Mutating a minibinder against a BUB3.3-like protein

The target is mitotic checkpoint protein BUB3.3-like from Pentapetalae.

Target sequence: MNTISLNLEDPIRDAISRIRFGPHSNNLLISSWDSSLRLYDVDSSKLRMEAPGKASLLDCCFENERVCLSAASDGSIYRYDLDSGNKASVGIHDDVATCVEYSPTTCQIISAGWDRKINFWDARSTQSHGCLNSLASEVESVSLSGFSLMVAAGSSVDIYDL

Starting binder sequence: SRLRGRIVAVTTPGQITLLPTDDPDITLDELEAMARELVAEVAERNPDDDYPVFLIDPEDGDTVEVGSGGVRRR

Folding the sequences together gives this model.
């Protein structure tokens, strides 16, 4: 087997919720229940960024090579500058935020969670957003393909056009 | 040098092991078999309680599947 091993000098001692690769490089984005978002360079096996937090992270994604997003168990959606490790709040759900995605085609941050809502945040403005709040069940996962959003909630999967 | 195609990842607190698949037509059955084999190899060298498995698509950026013991709620 041709494997690549990343030896973590500072072990991650709580569950990893999501692992994502960078869009143009071998950077590995890791969200953890220990509340930290981490970025590793696979080629050098070095930690490039660690941004600690106050609540478990349940999902993460890239907005671009310099900006990432996370969804947290306190309902927060965070946006991170990967060069500095600084984070800012995008918005907040009324319960656990389980999902975050970025749509480059609509320039929207999409989040969902246990408050039975899907929020659409404008990456360029923190004061406006759309919301689907008619869901019958807690959202467990979302998947984005182009203009189509698949949403898994309860026992059903629904598809929305963006 | 950019990794492409599906990647199977097995994690322990101190190590993340990545297995690139190289086959764009790989089936779910083949991925599952590779994941089991990778877990066995990691477990031989890393005595731990479980070995969470992730499936990563670097080009799509969106498919991660967790194959470990239950997800904790907060």
């Amino acid at each position: 087997m041709n494997t690549i091993s990343l030896n973590l000098e500072d072990p991650i001692r709580d569950a990893i919720s999501r692992i994502r690769f960078g869009p143009h490089s071998n950077n590995l984005l890791i969200s953890s229940w220990d509340s930290s978002l981490r970025l590793y360079d696979v080629d050098s096996s070095k930690l490039r960024m660690e941004a600690p937090g106050k609540a478990s992270l349940l999902d993460c994604c890239f907005e671009n090579e310099r900006v990432c997003l996370s969804a947290a168990s306190d309902g927060s959606i965070y946006r991170y500058d990967l060069d500095s490790g600084n984070k800012a709040s995008v918005g907040i759900h009324d319960d656990v935020a389980t999902c975050v995605e970025y749509s480059p085609t609509t320039c929207q941050i999409i989040s969902a969670g246990w408050d039975r809502k899907i929020n659409f945040w404008d990456a360029r403005s923190t004061q406006s957003h759309g919301c689907l709040n008619s869901l019958a069940s807690e959202v467990e996962s979302v998947s984005l393909s182009g203009f189509s959003l698949m949403v898994a909630a309860g026992s059903s999967v629904d598809i929305y056009d963006l | 040098s950019r990794l492409r195609g599906r990647i199977v990842a097995v994690t322990t607190p101190g190590q993340i092991t990545l297995l690139p698949t190289d086959d764009p037509d790989i089936t779910l059955d083949e991925l599952e078999a590779m994941a089991r084999e990778l877990v066995a190899e990691v477990a031989e060298r890393n005595p731990d309680d479980d070995y969470p498995v992730f499936l990563i698509d670097p080009e799509d950026g969106d498919t991660v599947e967790v194959g470990s013991g239950g997800v904790r709620r907060r």

All structures and binding effects described here are computed predictions, not measurements.

The first mutant of the binder carries p.Pro13Ala, p.Glu41Met and p.Val66Ala, and is predicted to bind much more weakly than the starting design, the initial reference. Binder Pro13 normally shares a backbone hydrogen bond with target Ile12, and binder Glu41 rests against target Met1. The mutant cannot be placed reliably on the target. Losing proline may loosen the contact loop, but its effect is not isolated.

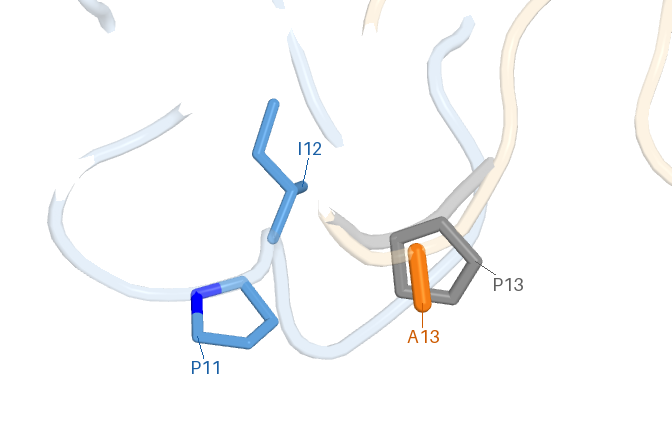
Binder p.Pro13Ala near target Pro11 and Ile12, with the old side chain gray, the new one orange and target residues blue. These views use one predicted model apiece and draw its polar contacts as dashes; only those that persist from model to model count as bonds in the text.

Combining p.Leu3Lys, p.Pro13Asp and p.Leu18Arg also gives a mutant predicted to bind far more weakly. In the reference, binder Leu3 covers target Ile4 and Phe21, while binder Leu18 meets target Val42. No convincing complex emerges, plausibly because charged groups are costly to bury against this nonpolar surface.

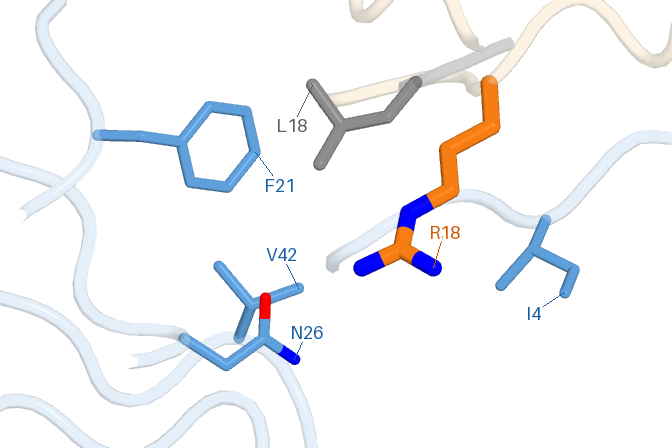
Binder p.Leu18Arg with target Ile4, Phe21, Asn26 and Val42.

With p.Pro52Glu and p.Pro58Arg, the binder is predicted to bind more tightly. Its loop residue Arg58 keeps proline's contact with target Phe21 and adds hydrogen bonds to target Asn26 and the backbone of Gly22 and Ser25, although binder Arg2 gives up its bonds to that loop. Binder Glu52 only grazes the target, so arginine's reach and hydrogen-bond donors are the likelier explanation. This mutant becomes the reference.

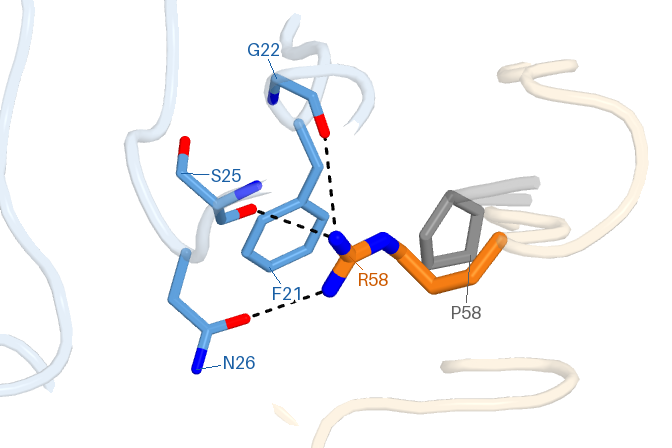
Binder p.Pro58Arg with target Phe21, Gly22, Ser25 and Asn26.

A mutant bearing p.Glu41Asp, p.Arg45Asn and p.Arg58Tyr is predicted to bind much more weakly. Binder Tyr58 still touches target Phe21 and bonds to the backbone of Gly22 and Pro23, but the bonds to target Ser25 and Asn26 disappear. That loss may matter more than the helix mutations, which preserve contact with target Met1.

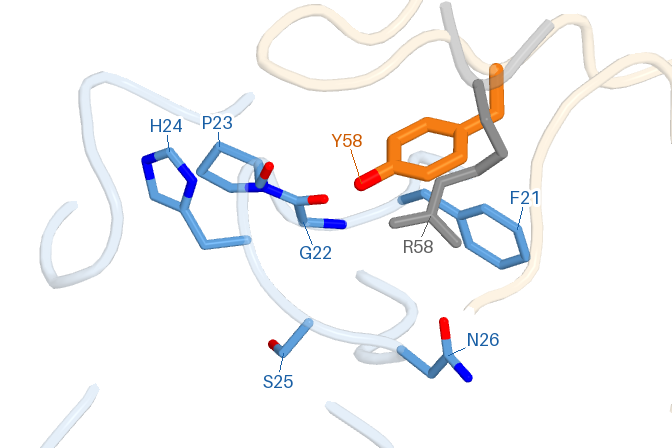
Binder p.Arg58Tyr beside target Phe21 through Asn26.

The combination p.Asp29Ala, p.Leu55Arg and p.Ile56Val is predicted to bind far more weakly. Binder Val56 retains isoleucine's contacts with target Ile19 and Phe21, and neither other position steadily touches the target, so the contacts explain little. Arginine at binder position 55 might disturb the strand's own packing.

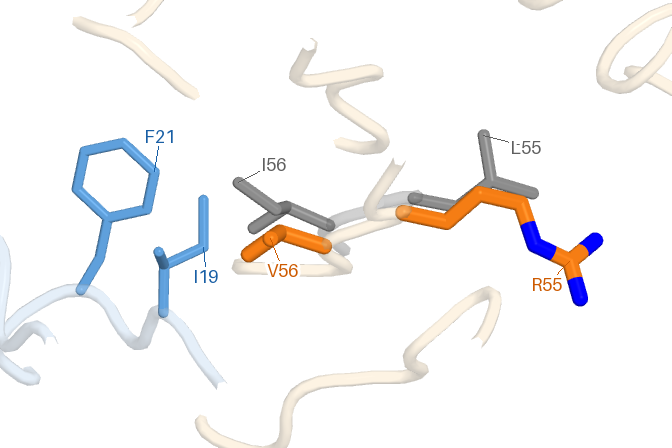
Binder p.Ile56Val and p.Leu55Arg with target Ile19 and Phe21.

When p.Arg58Tyr is paired with p.Glu65Asp, the mutant is predicted to bind much more weakly. Binder Tyr58 lies against target Phe21 with none of arginine's hydrogen bonds, while binder position 65 loses only a glancing contact. Both tyrosine mutants suggest that covering Phe21 cannot replace bonding to the adjoining target loop.

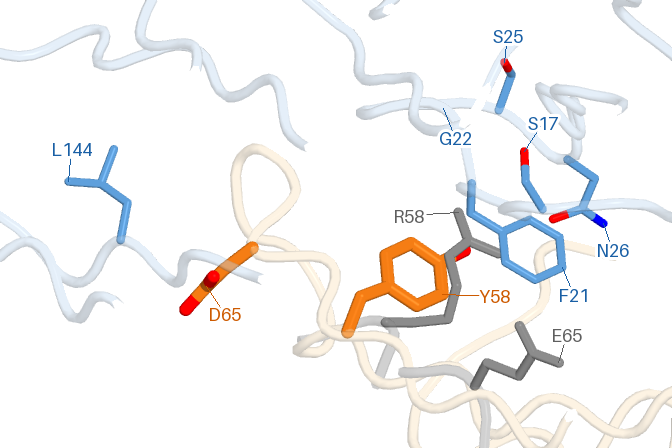
Binder p.Arg58Tyr and p.Glu65Asp with target Ser17, Phe21, Gly22, Ser25 and Asn26.

A mutant with p.Leu18Met, p.Ile56Val and p.Thr63Ser is predicted to bind more tightly. Binder Met18 keeps the strand's backbone bond to target Ile4 and now also packs against that residue, perhaps because its unbranched side chain adapts more readily. Binder Val56 still meets target Ile19 and Phe21, and binder Ser63 keeps hydrogen bonds to target Arg18 and Ile19 while shedding threonine's packing. No mutation can be credited alone, and all three enter the new reference.

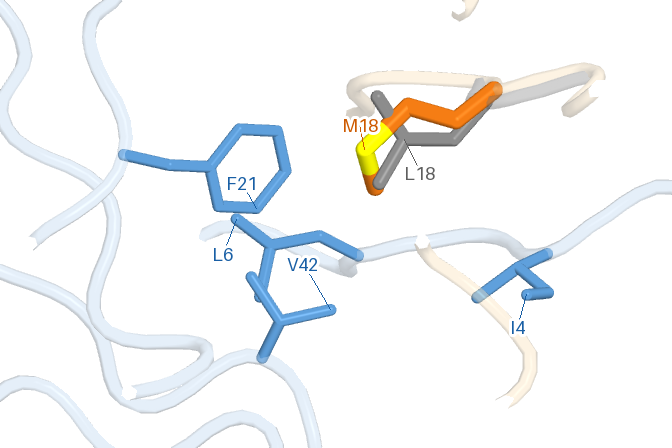
Binder p.Leu18Met with target Ile4, Leu6, Phe21 and Val42.

Adding p.Met18Lys and p.Asp62Glu yields a binder predicted to bind far more weakly, with no dependable bound arrangement. Lysine would bring a charge to where methionine meets target Ile4. Binder Asp62 already lies near target Glu101, and glutamate would preserve that potentially repulsive pairing.

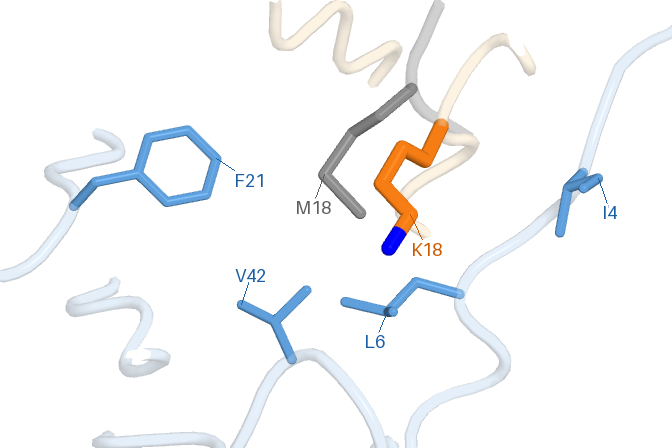
Binder p.Met18Lys with target Ile4, Leu6, Phe21 and Val42.

The p.Met18Leu and p.Gly61Asp mutant is predicted to bind much more weakly. Binder Leu18 keeps its backbone bond but shifts its packing from target Ile4 to Phe21 and Val42, and binder Asp61 retains glycine's backbone bond to target Arg20. The binder's first three residues also lose contacts, leaving the cause uncertain.

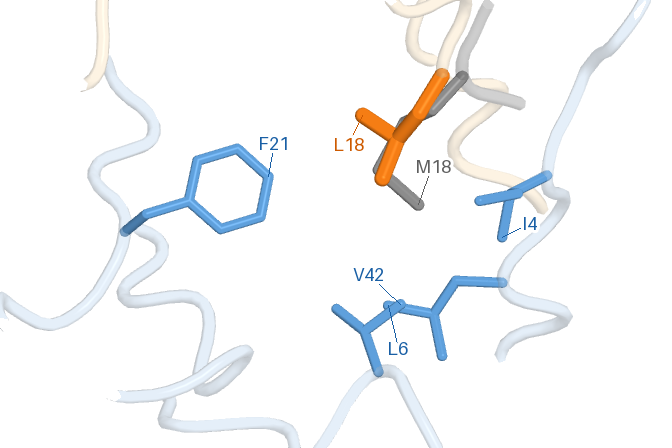
Binder p.Met18Leu with target Ile4, Leu6, Phe21 and Val42.

With p.Gly14Pro, p.Met18His and p.Glu52Lys, the binder is predicted to bind far more weakly, and its placement is unresolved. Binder Gly14 normally shares a backbone bond with target Leu8, which rigid proline, lacking an amide hydrogen, could disrupt. Histidine would also add polarity beside target Ile4, and lysine would reverse the charge next to target Ala15.

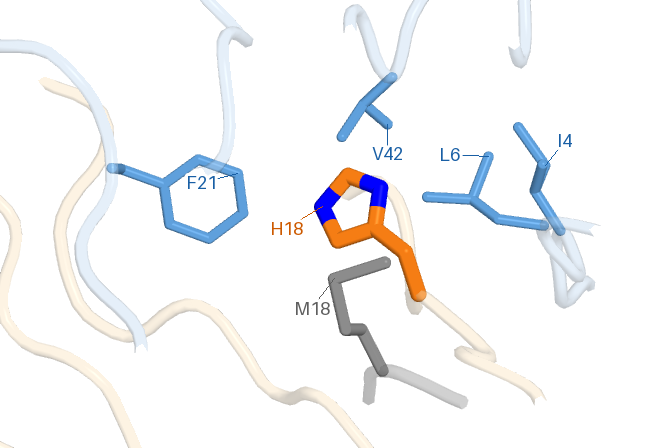
Binder p.Met18His with target Ile4, Leu6, Phe21 and Val42.

Together, p.Gln15Phe and p.Gly61Asp give a mutant predicted to bind more weakly. Binder Gln15 lies against target Ser5 and hydrogen-bonds to Asn7, whereas phenylalanine, with no polar group, merely brushes that strand. Binder position 61 also loses its bond to target Arg20, so either mutation could contribute.

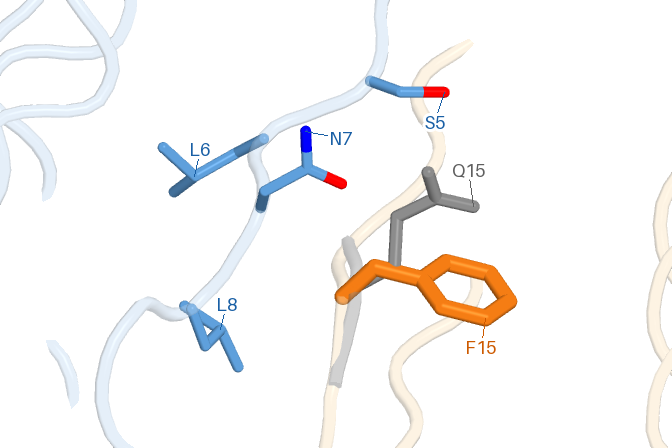
Binder p.Gln15Phe beside target Ser5 through Leu8.

The mutant combining p.Arg36Asp and p.Gly61Asp is likewise predicted to bind more weakly. Binder position 36, in the helix, has no lasting target contact, and Asp61 keeps its bond to target Arg20, though binder Ser1 loses its bond to target Asn26. Glycine may better suit the local backbone shape, but the contacts do not establish this.

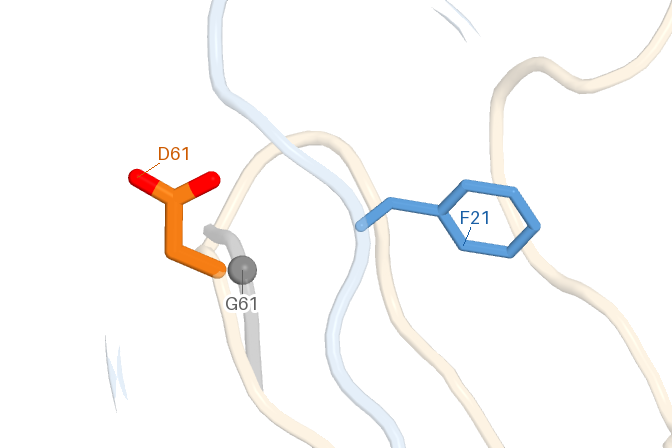
Binder p.Gly61Asp with target Phe21.

A binder carrying p.Met18Phe, p.Leu38Ile and p.Arg58Lys is predicted to bind about as tightly as the reference, which is retained. Its Phe18 reaches target Phe21, Leu28 and Val42 as well as Ile4, and its Ile38 still meets target Met1. Binder Lys58 bonds to target Ser25 and Asn26 but not Gly22. Gains and losses may cancel, or each mutation may simply be tolerated.

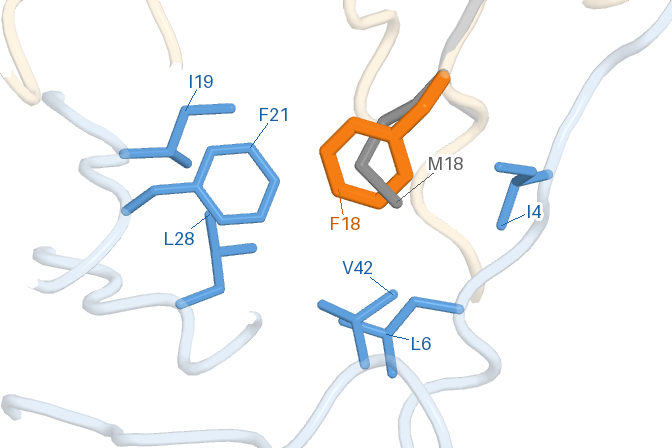
Binder p.Met18Phe with target Ile4, Phe21, Leu28 and Val42.

Introducing p.Gln15Glu and p.Gly61Ser produces a mutant predicted to bind much more weakly. Binder Ser61 keeps the backbone bond to target Arg20, but binder Glu15 loses glutamine's contacts with target Ser5 and Asn7. Because glutamate is similar in size, its charge or its lack of a side-chain donor may be responsible.

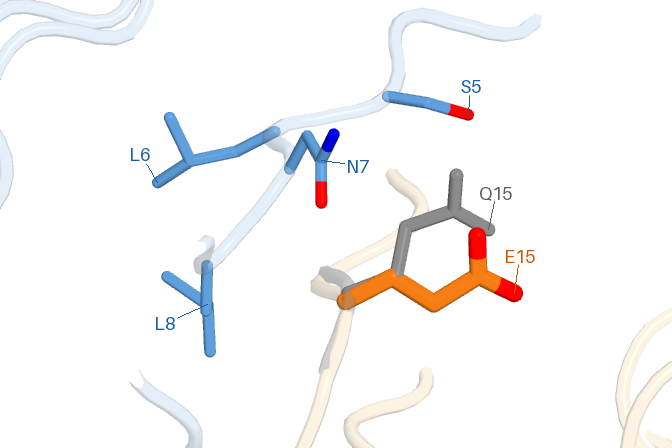
Binder p.Gln15Glu beside target Ser5 through Leu8.

With p.Glu37Lys, p.Leu38Ala and p.Arg58Leu, the mutant is predicted to bind far more weakly. Both mutated helix positions let go of target Met1. Binder Leu58 still covers target Phe21, but its hydrocarbon side chain cannot hydrogen-bond to the neighboring loop, so separate parts of the interface suffer together.

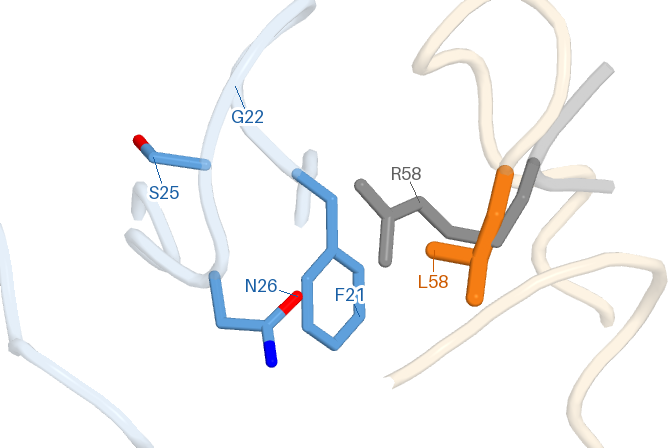
Binder p.Arg58Leu with target Phe21, Gly22, Ser25 and Asn26.

The p.Pro13Met and p.Arg58Lys mutant is predicted to bind much more weakly. Binder Met13 keeps its backbone bond and even adds packing with target Ile12 and Arg13, while binder Lys58 bonds to target Ser25 but neither Gly22 nor Asn26. Since lysine is tolerated in the earlier combination, the loss of proline's rigidity or of the Asn26 bond may explain the difference.

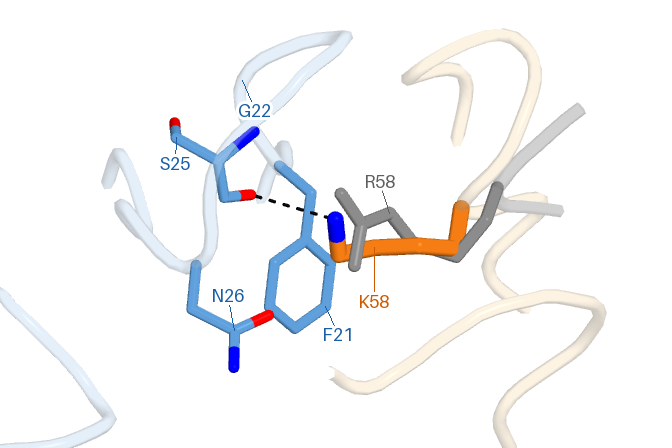
Binder p.Arg58Lys with target Phe21, Gly22, Ser25 and Asn26.

Combining p.Gln15Glu, p.Leu38Val and p.Val56Lys leaves the binder predicted to bind far more weakly, without a trustworthy model of the complex. Lysine would place a charge where valine meets nonpolar target Ile19 and Phe21. Glutamate may again forfeit the bond to target Asn7, and the shorter Val38 of the binder may fit target Met1 less well.

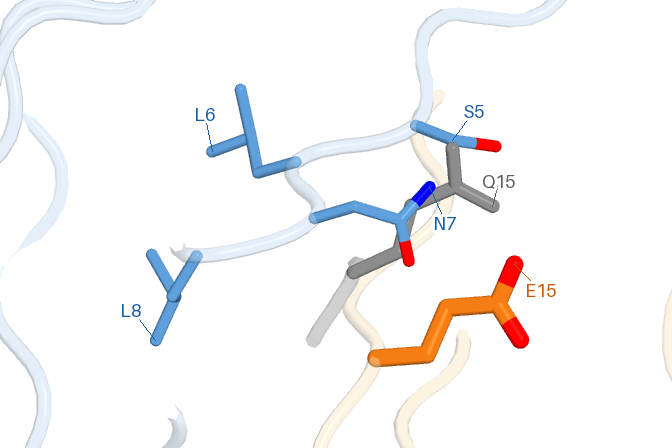
Binder p.Gln15Glu with target Ser5, Leu6, Asn7 and Leu8.

A mutant with p.Arg2Leu, p.Thr11Tyr and p.Pro20Tyr is predicted to bind much more weakly. Binder Tyr11 keeps threonine's contact with target Ile16 and reaches Leu8 and Ile12, while binder Tyr20 gains a backbone bond to target Asn2. However, binder positions 2 and 3 both leave target Ile4. That rearrangement, or strain from the bulky rings, may outweigh the added contacts.

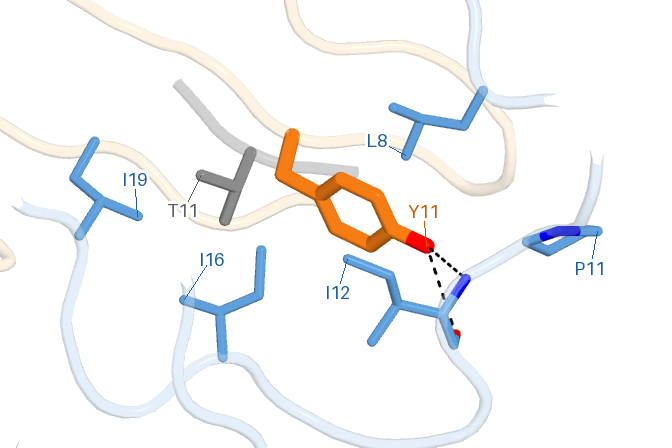
Binder p.Thr11Tyr with target Leu8, Ile12 and Ile16.

The best design overall carries p.Leu18Met, p.Pro52Glu, p.Ile56Val, p.Pro58Arg and p.Thr63Ser. It is predicted to bind much more tightly than the starting design, with a confidently modelled interface.

Final binder sequence: SRLRGRIVAVTTPGQITMLPTDDPDITLDELEAMARELVAEVAERNPDDDYEVFLVDREDGDSVEVGSGGVRRR

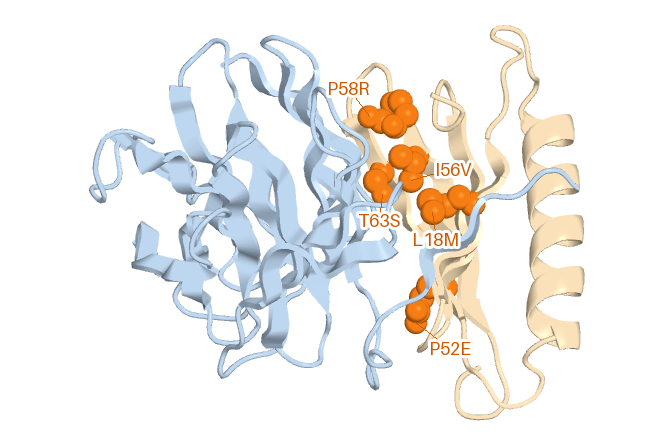
The final complex, with the target pale blue, the binder pale orange and side chains that differ from the start as orange spheres.

The predictions favor a binder that pairs backbone to backbone with the target's N-terminal strand and following loop, through binder Pro13, Gly14, Ile16 and Met18. Within that stretch, they favor neutral glutamine at position 15, facing target Asn7, and a nonpolar side chain at 18, where methionine and phenylalanine both appear in the designs predicted to bind most tightly. Binder Leu3, Ile7, Phe54 and Val56 supply nonpolar cover around target Ile19 and Phe21, and the helix around binder Leu38 rests on target Met1. Binder position 58 is best served by a long hydrogen-bond donor, most consistently arginine, that lies across target Phe21 and reaches Ser25 and Asn26. Small binder residues Gly61 and Ser63 bond along target Arg18 to Arg20.

The predictions disfavor charge at binder positions 3, 18 and 56, histidine at 18, tyrosine or leucine at 58, and replacement of Pro13, Gly14, Gln15 or Gly61. These preferences are inferred from combined mutations. Together they suggest preserving the backbone pairing and matching each patch's chemistry, since extra contacts alone do not ensure tighter predicted binding.